# Fitting a minibinder to an Asgard cytidylate kinase

The target, cytidylate kinase from the Asgard group: MPIIAVSGPHGSGKSTAAKTVSELLNYTYISAGQLFREMAKEKGMTLEEFSKRAESNEEIDRYIDNRTLELAKAENGIIVDAQLGGWILRKVADLIIYITAPLKTRIQRIAERENRAIEEIKKETLMREESERHRYQKLYNIDVSDLSIYDVIINTKKYDAADCVDIVMASVKKITKGEKE

The starting design, a minibinder of 93 residues: NIKEKYLDKLLAVYEKHKGNLKNGKEAMKEIAGVFKELKAEKKKDGKLDKPHAVLVVLYFFKRIADAKTQEEKEAFIAKLKKQASKFFNQLLQ

A model of the two together, with the target as the first chain:
Amino acid sequence: MPIIAVSGPHGSGKSTAAKTVSELLNYTYISAGQLFREMAKEKGMTLEEFSKRAESNEEIDRYIDNRTLELAKAENGIIVDAQLGGWILRKVADLIIYITAPLKTRIQRIAERENRAIEEIKKETLMREESERHRYQKLYNIDVSDLSIYDVIINTKKYDAADCVDIVMASVKKITKGEKE
Amino acid sequence: NIKEKYLDKLLAVYEKHKGNLKNGKEAMKEIAGVFKELKAEKKKDGKLDKPHAVLVVLYFFKRIADAKTQEEKEAFIAKLKKQASKFFNQLLQ
Repeated sequence: MPIIAVSGPHGSGKSTAAKTVSELLNYTYISAGQLFREMAKEKGMTLEEFSKRAESNEEIDRYIDNRTLELAKAENGIIVDAQLGGWILRKVADLIIYITAPLKTRIQRIAERENRAIEEIKKETLMREESERHRYQKLYNIDVSDLSIYDVIINTKKYDAADCVDIVMASVKKITKGEKE
Repeated sequence: NIKEKYLDKLLAVYEKHKGNLKNGKEAMKEIAGVFKELKAEKKKDGKLDKPHAVLVVLYFFKRIADAKTQEEKEAFIAKLKKQASKFFNQLLQ
């Protein structure tokens, strides 16, 4: 059963591409936010309480790995949509894809989607991404700027959503030798 | 049958754009328009992830246009019809 990891920064178009490809392949789709919420619920915690406890990074990694392997025992493949998914799953994933766009492009997309001022989104995004970079380095020893693990990197400034879906589908079909679509 | 009406509308969009699907932006607008027309005609507020649905339909348009045999073409048309019917059902809930 194929395990596909799709990673990338906020506002890249990552989730749209991952969801669309999962529909076309009839694969199970799961996101990091969904897994995080499931884990908090299983522990009987609010998301805020669980976020504070998430400094136990090995527990989160084990949950994602175990849940992914459990879902991979199903007859369908799985697409994991997570910012760190490629790094955490790198030893078990059949394909690791990075979907990105320039910061300016990502800010504009987020501002339009949320109907908010560009300057507000820029400030929030820069603070969010710097905080995430420090946390990932501290807790996981992961440099998110190191793209060397990815099998495919797609820049969605050039390749629109439809192009991105086509590239991801072709990549998956190559490693699954023409699995049904 | 309302689904047949809107399947025919999607196939008409395919026929209009099949020679120029590399730049799919116009086709995507018209696909989205078909879903919008159905929503307005039935006055249903069902939940459809429209950007996702439009991309799925466009993907099958490209596969139909690129088909090498009539058998392959008919297979992709059948898949498009099945998937579009699923989206119509989601919209009409």

The site lies on target helices, with Thr16, Lys19, Thr20, Glu23 and Leu24 along one stretch and Ala161, Ala162, Val165, Asp166 and Met169 along another. The binder meets this mix of nonpolar and polar side chains with its third and fourth helices. All structures here, and all verdicts on whether binding rises, falls or holds, are computed rather than measured.

Each round mutates the incumbent, the best design so far. Mutated residues always belong to the binder.

## Helix 3 and its surroundings

Problem 1. His52, on helix 3, hydrogen-bonds to target Thr20 and rests against Glu23. What follows from mutating His52 to Pro?

Solution. The mutation is predicted to improve binding and is kept. The hydrogen bond disappears, the Glu23 contact stays, and the binder shifts: its Leu55 moves from target Ala161 and Ala162 to Thr16 and Lys19, while its Tyr59 trades Met169 for Ala162. A compact, rigid proline may allow a fit worth more than the lost bond.

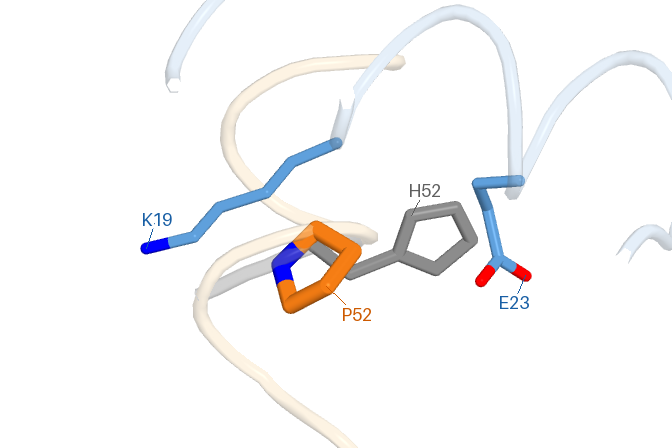
His52 to Pro near target Lys19 and Glu23, with the old side chain gray, the new one orange and target residues blue. In every panel, a dashed line is a polar contact in that particular model; the text counts only contacts that most of the models share.

Problem 2. Binder Leu55 now touches target Thr16 and Lys19, and binder Phe87 touches Glu23. Tyr59 lies against target Thr20, Leu24, Ala162, Val165 and Asp166, hydrogen-bonding to the last. How do Leu55 to Ile, Tyr59 to Arg and Phe87 to Ile fare together?

Solution. The calculation strongly disfavors them, and the incumbent stays. No reliable pose emerges. Losing the tyrosine's broad contact is a plausible cause, but the three effects cannot be separated.

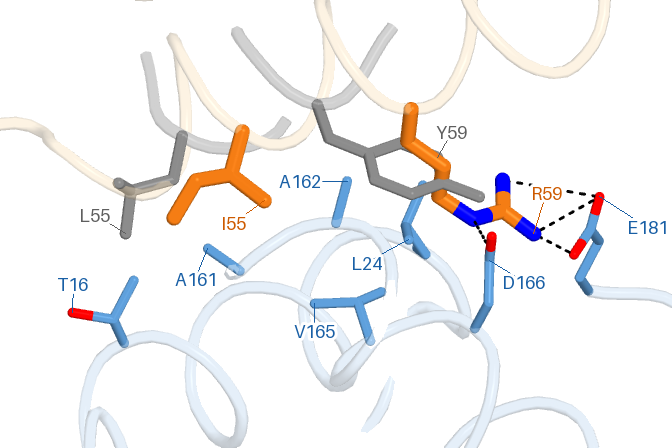
Tyr59 to Arg and Leu55 to Ile, with target residues including Thr16, Leu24 and Asp166.

Problem 3. Phe61 sits on helix 3 without lasting contact with the target. Does Phe61 to Leu matter?

Solution. The variant is predicted to bind worse and is dropped. Leu61 also makes no steady contact, and binder Lys62 gains a salt bridge to target Asp160. These contacts do not explain the decline; perhaps the ring supports the binder's own fold.

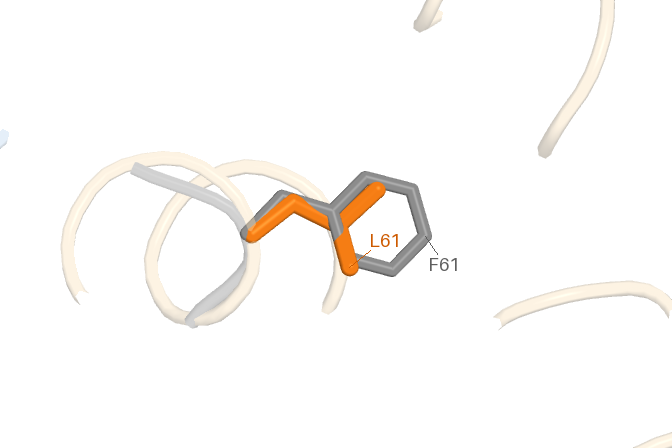
Phe61 to Leu, with no target residue near enough to draw.

Problem 4. Arg63, on helix 3, forms salt bridges with target Asp163 and Asp166, touches Ala162 and hydrogen-bonds to its backbone. What does Arg63 to Lys do?

Solution. It is favored by the calculation and joins the incumbent. Lys63 has no steady target partner, and the binder moves again. Its Asp49 gains a salt bridge to target Lys19, and its Pro52 leaves Glu23 for Thr16 and Lys19, which binder Leu55 releases. The arginine may have held the binder in a less suitable position.

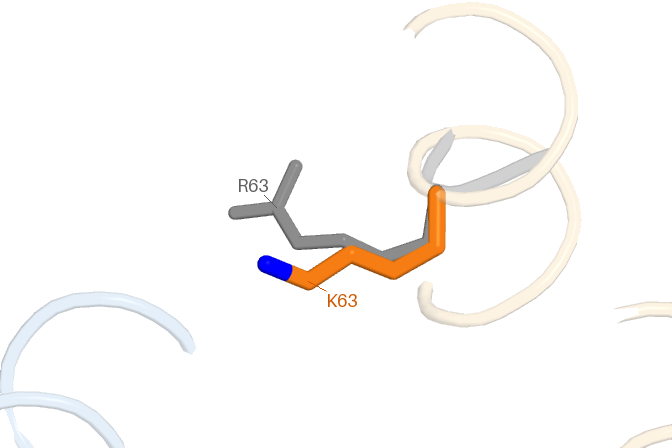
Arg63 to Lys, with no target residue within drawing range.

## Away from the contact surface

Problem 5. Ile31 and Lys36 on helix 2, and Phe76 on helix 4, have no persistent target contacts. What is expected of Ile31 to Leu, Lys36 to Asp and Phe76 to Ile?

Solution. Together they are predicted to improve binding, and all three are carried forward. The new residues make no steady contacts either, so the interface offers no explanation, and no single mutation can take the credit.

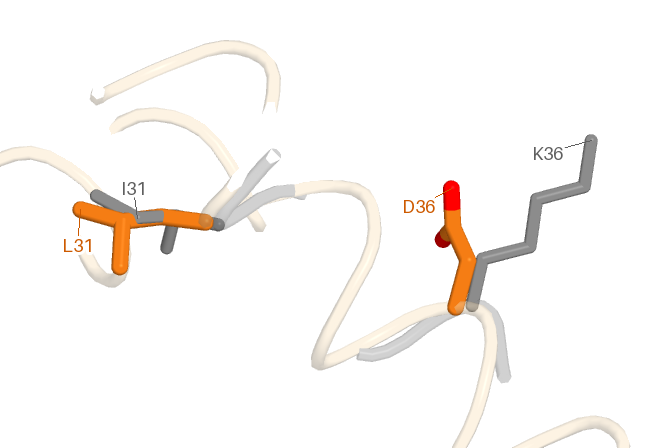
Ile31 to Leu and Lys36 to Asp, with no target residue close by.

## Around the middle of helix 3

Problem 6. In the incumbent, Tyr59 lies against target Leu24 and Met169. How does Tyr59 to Arg fare alone?

Solution. Predicted binding is far worse, so tyrosine stays. Arg59 keeps both contacts and forms a salt bridge with target Asp166, but binder Lys62 loses its own bridge to Asp166 and binder Phe60 leaves Leu24. The arginine seems to displace an existing charge pair while covering the nonpolar patch less well.

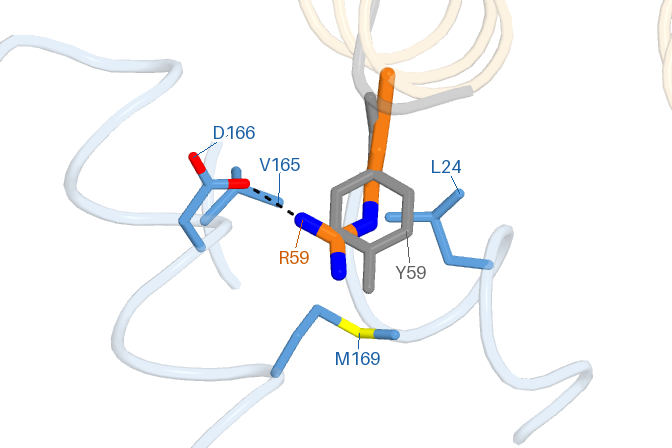
Tyr59 to Arg beside target Leu24, Val165, Asp166 and Met169.

Problem 7. Binder Lys22, in a loop, has no steady target contact; Tyr59 covers target Leu24 and Met169; and Lys62 pairs with target Asp166. What comes of Lys22 to Ala, Tyr59 to Phe and Lys62 to Ala?

Solution. The set is heavily disfavored by the calculation and discarded. The binder cannot be placed with confidence. Removing the salt bridge or the tyrosine hydroxyl could be responsible; keeping an aromatic ring is not enough here.

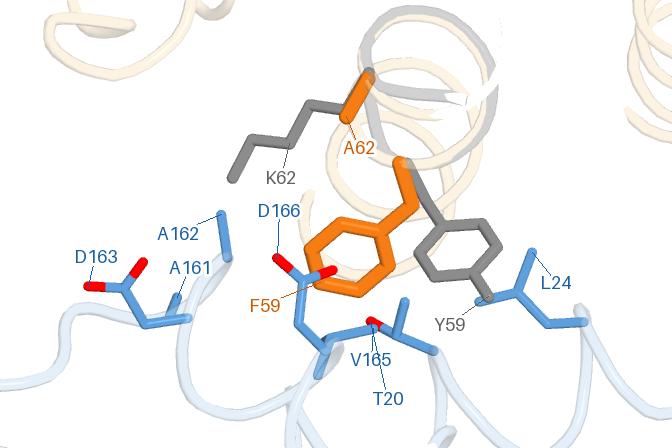
Tyr59 to Phe and Lys62 to Ala, overlaid on the incumbent's pose near target Leu24, Ala162 and Asp166.

Problem 8. Leu58, on helix 3, only grazes target Ala162. What is the effect of Leu58 to Glu?

Solution. It is predicted to impair binding severely, and leucine remains. There is no dependable pose to inspect. A carboxylate might disturb the binder's packing or be repelled by nearby target Asp163 and Asp166.

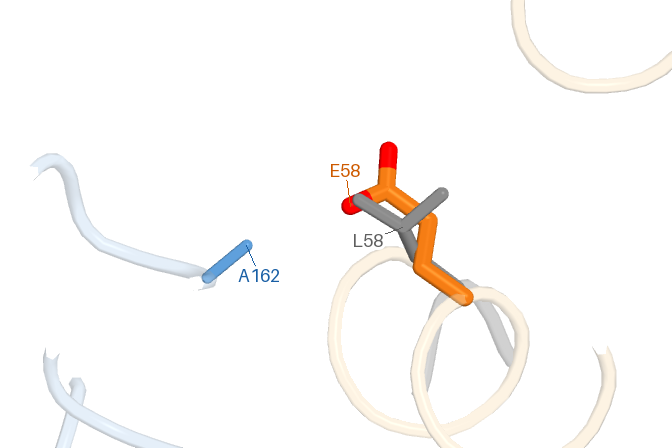
Leu58 to Glu next to target Ala162.

Problem 9. The binder's loop residue Asp49 pairs with target Lys19, its Pro52 sits against Thr16, Lys19 and Thr20, and its Tyr59 meets Leu24 and Met169. What happens with Asp49 to Pro, Pro52 to Asp and Tyr59 to Thr?

Solution. The variant is predicted to bind much worse and is set aside. Its placement is uncertain. Giving up a salt bridge and two packing side chains probably weakens several parts of the interface at once.

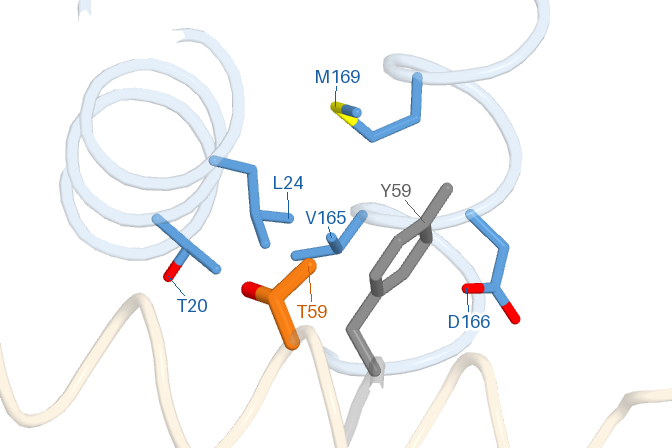
Tyr59 to Thr, overlaid on the incumbent's pose near target Leu24, Val165 and Met169.

## The surface around target Thr20

Problem 10. Binder Leu55 reaches across to target Thr20, Ala161 and Ala162. How does the site respond to Leu55 to Tyr?

Solution. The calculation strongly disfavors it, leaving the incumbent unchanged. Tyr55 retains those partners and adds target Thr16, so lost contacts are not the explanation. Leucine's shape may simply suit the space between the two target stretches better.

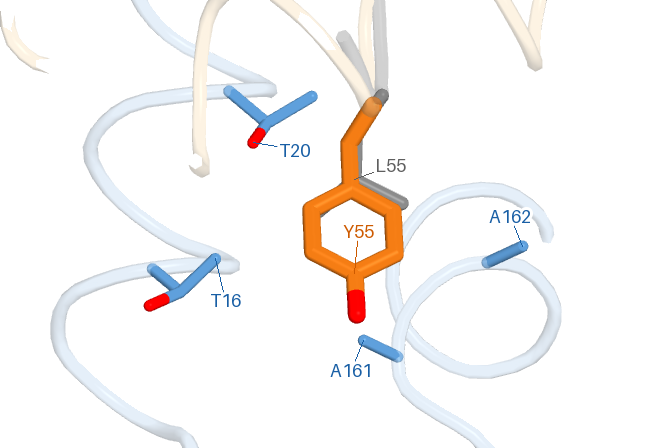
Leu55 to Tyr among target Thr16, Thr20, Ala161 and Ala162.

Problem 11. Val56, on helix 3, nestles against target Thr20, Glu23 and Leu24. What does Val56 to Leu bring?

Solution. Binding is predicted to worsen, and valine is retained. Leu56 has the same partners. Binder Leu55 and Tyr59 gain target Val165, and the backbone of binder Pro52 hydrogen-bonds to Thr20, but Tyr59 leaves target Met169 and binder Lys62 loses Asp166. The longer side chain may nudge the helix out of position.

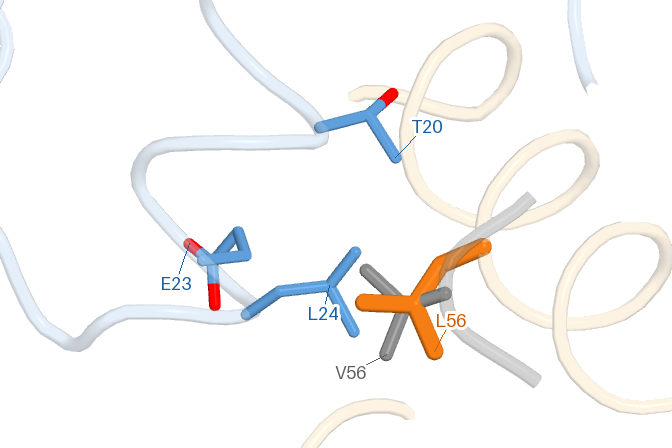
Val56 to Leu against target Thr20, Glu23 and Leu24.

Problem 12. Binder Pro51 and Leu58 brush target Thr16 and Ala162 respectively, while Val56 contacts target Thr20, Glu23 and Leu24. How do Pro51 to Tyr, Val56 to Tyr and Leu58 to Ile fare?

Solution. They are predicted to impair binding greatly and are not kept. Positions 51 and 58 remain marginal, while Tyr56 loses target Thr20. Binder Leu55 gains target Val165, but binder Lys86 and Phe87 both part from Glu23. Bulk at 56 could be prying helix 4 away, although that mutation is not isolated.

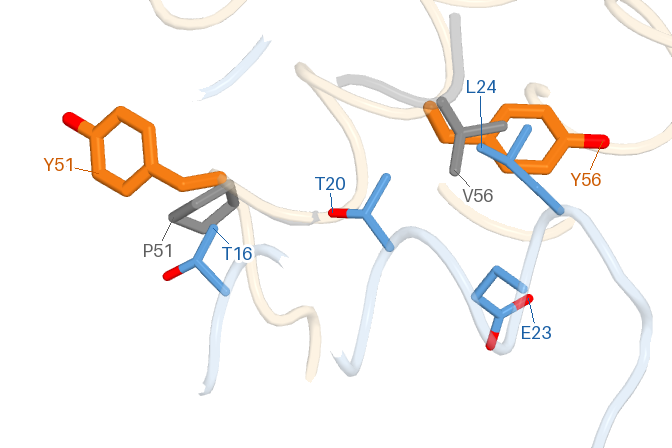
Val56 to Tyr and Pro51 to Tyr, with target Thr16, Thr20, Glu23 and Leu24.

## Around target Glu23 and Leu24

Problem 13. Tyr59 touches target Leu24 and Met169. On helix 4, Ala75 has no steady partner and Phe87 leans on target Glu23. What results from Tyr59 to Lys, Ala75 to Asp and Phe87 to Tyr?

Solution. The incumbent holds, as this variant is predicted to bind far worse. Lys59 keeps Leu24 and bridges to target Asp166 but loses Met169, and Tyr87 scarcely reaches Glu23. Binder Phe60 and Lys86 lose Leu24 and Glu23 respectively. As in round 6, a new charge pair apparently fails to repay the disruption.

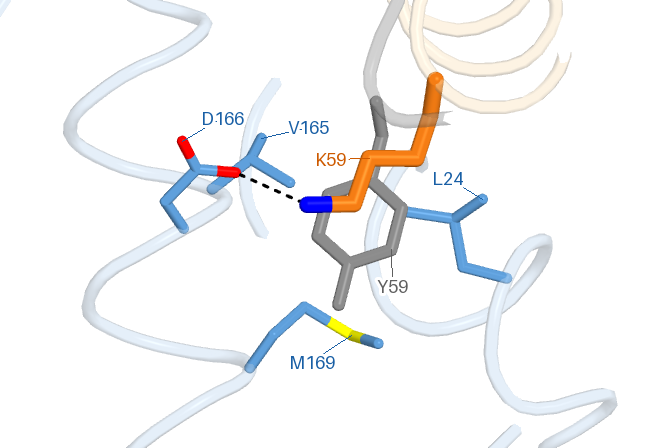
Tyr59 to Lys beside target Leu24, Val165, Asp166 and Met169.

Problem 14. Binder Pro52 meets target Thr16, Lys19 and Thr20. Binder Tyr59 and Phe60 share target Leu24, with Tyr59 also reaching Met169. What about Pro52 to Glu, Tyr59 to His and Phe60 to Ile?

Solution. The combination is sharply disfavored by the calculation and dropped. No trustworthy pose is found. Reduced cover over Leu24 may contribute, as may an added negative charge near target Glu23.

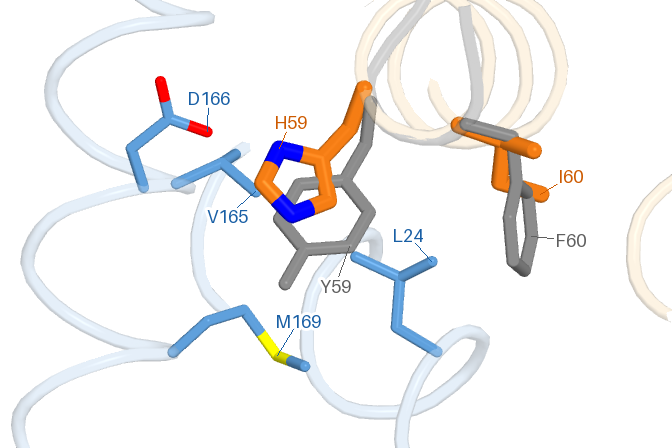
Tyr59 to His and Phe60 to Ile, overlaid on the incumbent's pose near target Leu24, Val165, Asp166 and Met169.

## The edge at target Thr16 and Lys19

Problem 15. Pro52 contacts target Thr16, Lys19 and Thr20; Val56 contacts target Thr20, Glu23 and Leu24; and Lys79, on helix 4, has no lasting partner. What is predicted for Pro52 to Ala, Val56 to Ile and Lys79 to Glu?

Solution. Much worse binding is predicted, so none is adopted. Ala52 only skims Thr16 and Thr20, Ile56 keeps valine's partners, and binder Gln83 and Phe87 lose target Glu23. Thinner packing at 52 and extra bulk at 56 are both possible causes.

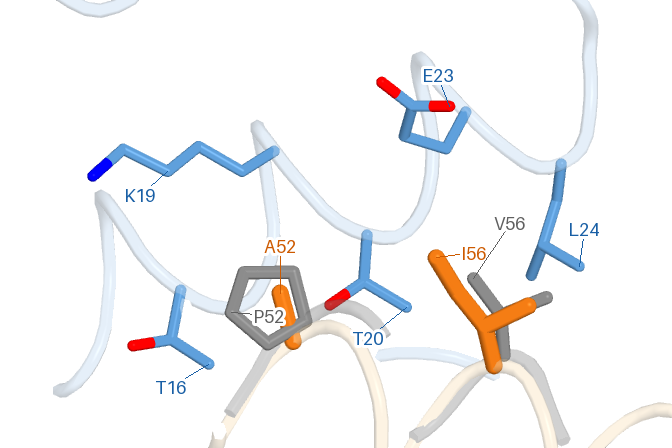
Val56 to Ile and Pro52 to Ala, with target Thr16, Lys19, Thr20, Glu23 and Leu24.

Problem 16. Along helix 3, Pro52 covers target Thr16, Lys19 and Thr20; Leu55 covers target Thr20, Ala161 and Ala162; and Tyr59 covers target Leu24 and Met169. How do Pro52 to Trp, Leu55 to Lys and Tyr59 to Arg compare?

Solution. They are predicted to impair binding badly, and the incumbent stands. The pose is unresolved. Arg59 was strongly disfavored alone in round 6, so it might suffice, whatever the bulky tryptophan and charged lysine add.

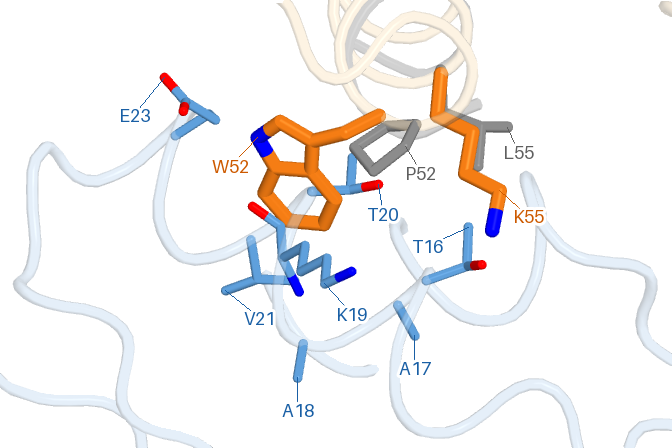
Pro52 to Trp and Leu55 to Lys, overlaid on the incumbent's pose near target Thr16, Lys19, Thr20 and Glu23.

Problem 17. Pro51, early in helix 3, makes glancing contact with target Thr16. What does Pro51 to Lys change?

Solution. Predicted binding is about the same, and the incumbent is retained. Lys51 rests more fully on Thr16, which suggests that extra contact at this edge is worth little.

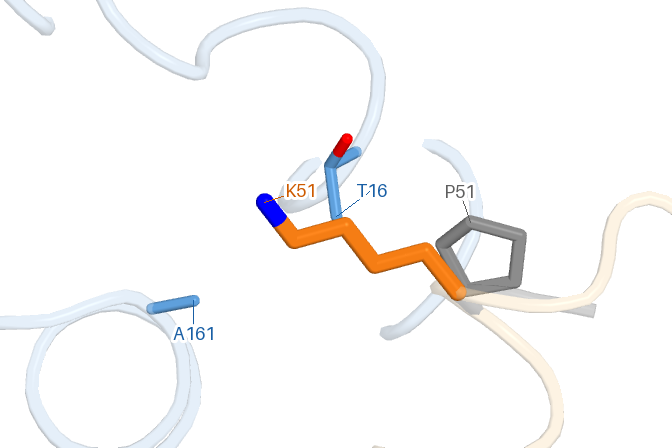
Pro51 to Lys near target Thr16 and Ala161.

## The whole interface

The best design overall is the one from round 5: NIKEKYLDKLLAVYEKHKGNLKNGKEAMKELAGVFDELKAEKKKDGKLDKPPAVLVVLYFFKKIADAKTQEEKEAIIAKLKKQASKFFNQLLQ

It carries His52 to Pro, Arg63 to Lys, Ile31 to Leu, Lys36 to Asp and Phe76 to Ile. It is predicted to bind far better than the starting design, with a confidently modelled interface.

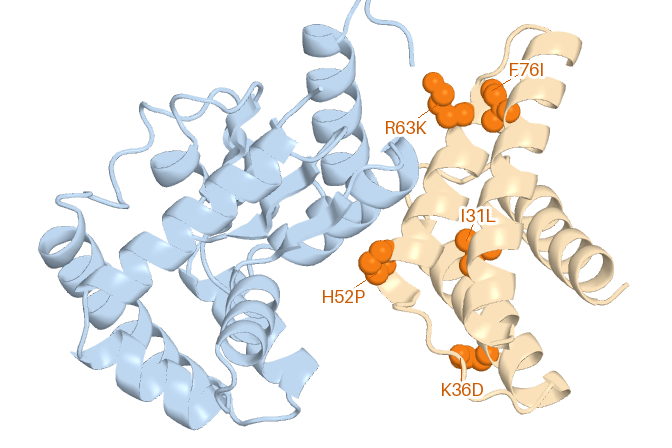
The final complex, with the target pale blue, the binder pale orange and side chains that differ from the start as orange spheres.

The predictions favor a closely fitted, largely nonpolar face on binder helix 3. It places a compact Pro52 against target Thr16, Lys19 and Thr20; Leu55 between target Thr20, Ala161 and Ala162; and a small Val56 against target Thr20, Glu23 and Leu24. Aromatic Tyr59 and Phe60 cover target Leu24, with the tyrosine extending to Met169. Every variant replacing Tyr59 is strongly disfavored, though only arginine is tested alone.

Around that face, the favored design matches charges: binder Asp49 with target Lys19, binder Lys62 with target Asp166, and binder Lys86 with target Glu23, which binder Gln83 and Phe87 also engage.

The predictions argue against larger side chains at binder positions 55 and 56, a negative charge at 58, a positive charge at 59 and leucine in place of Phe61, and they prefer lysine to arginine at 63. They favor preserving the fit of the whole helix over adding a contact at one position.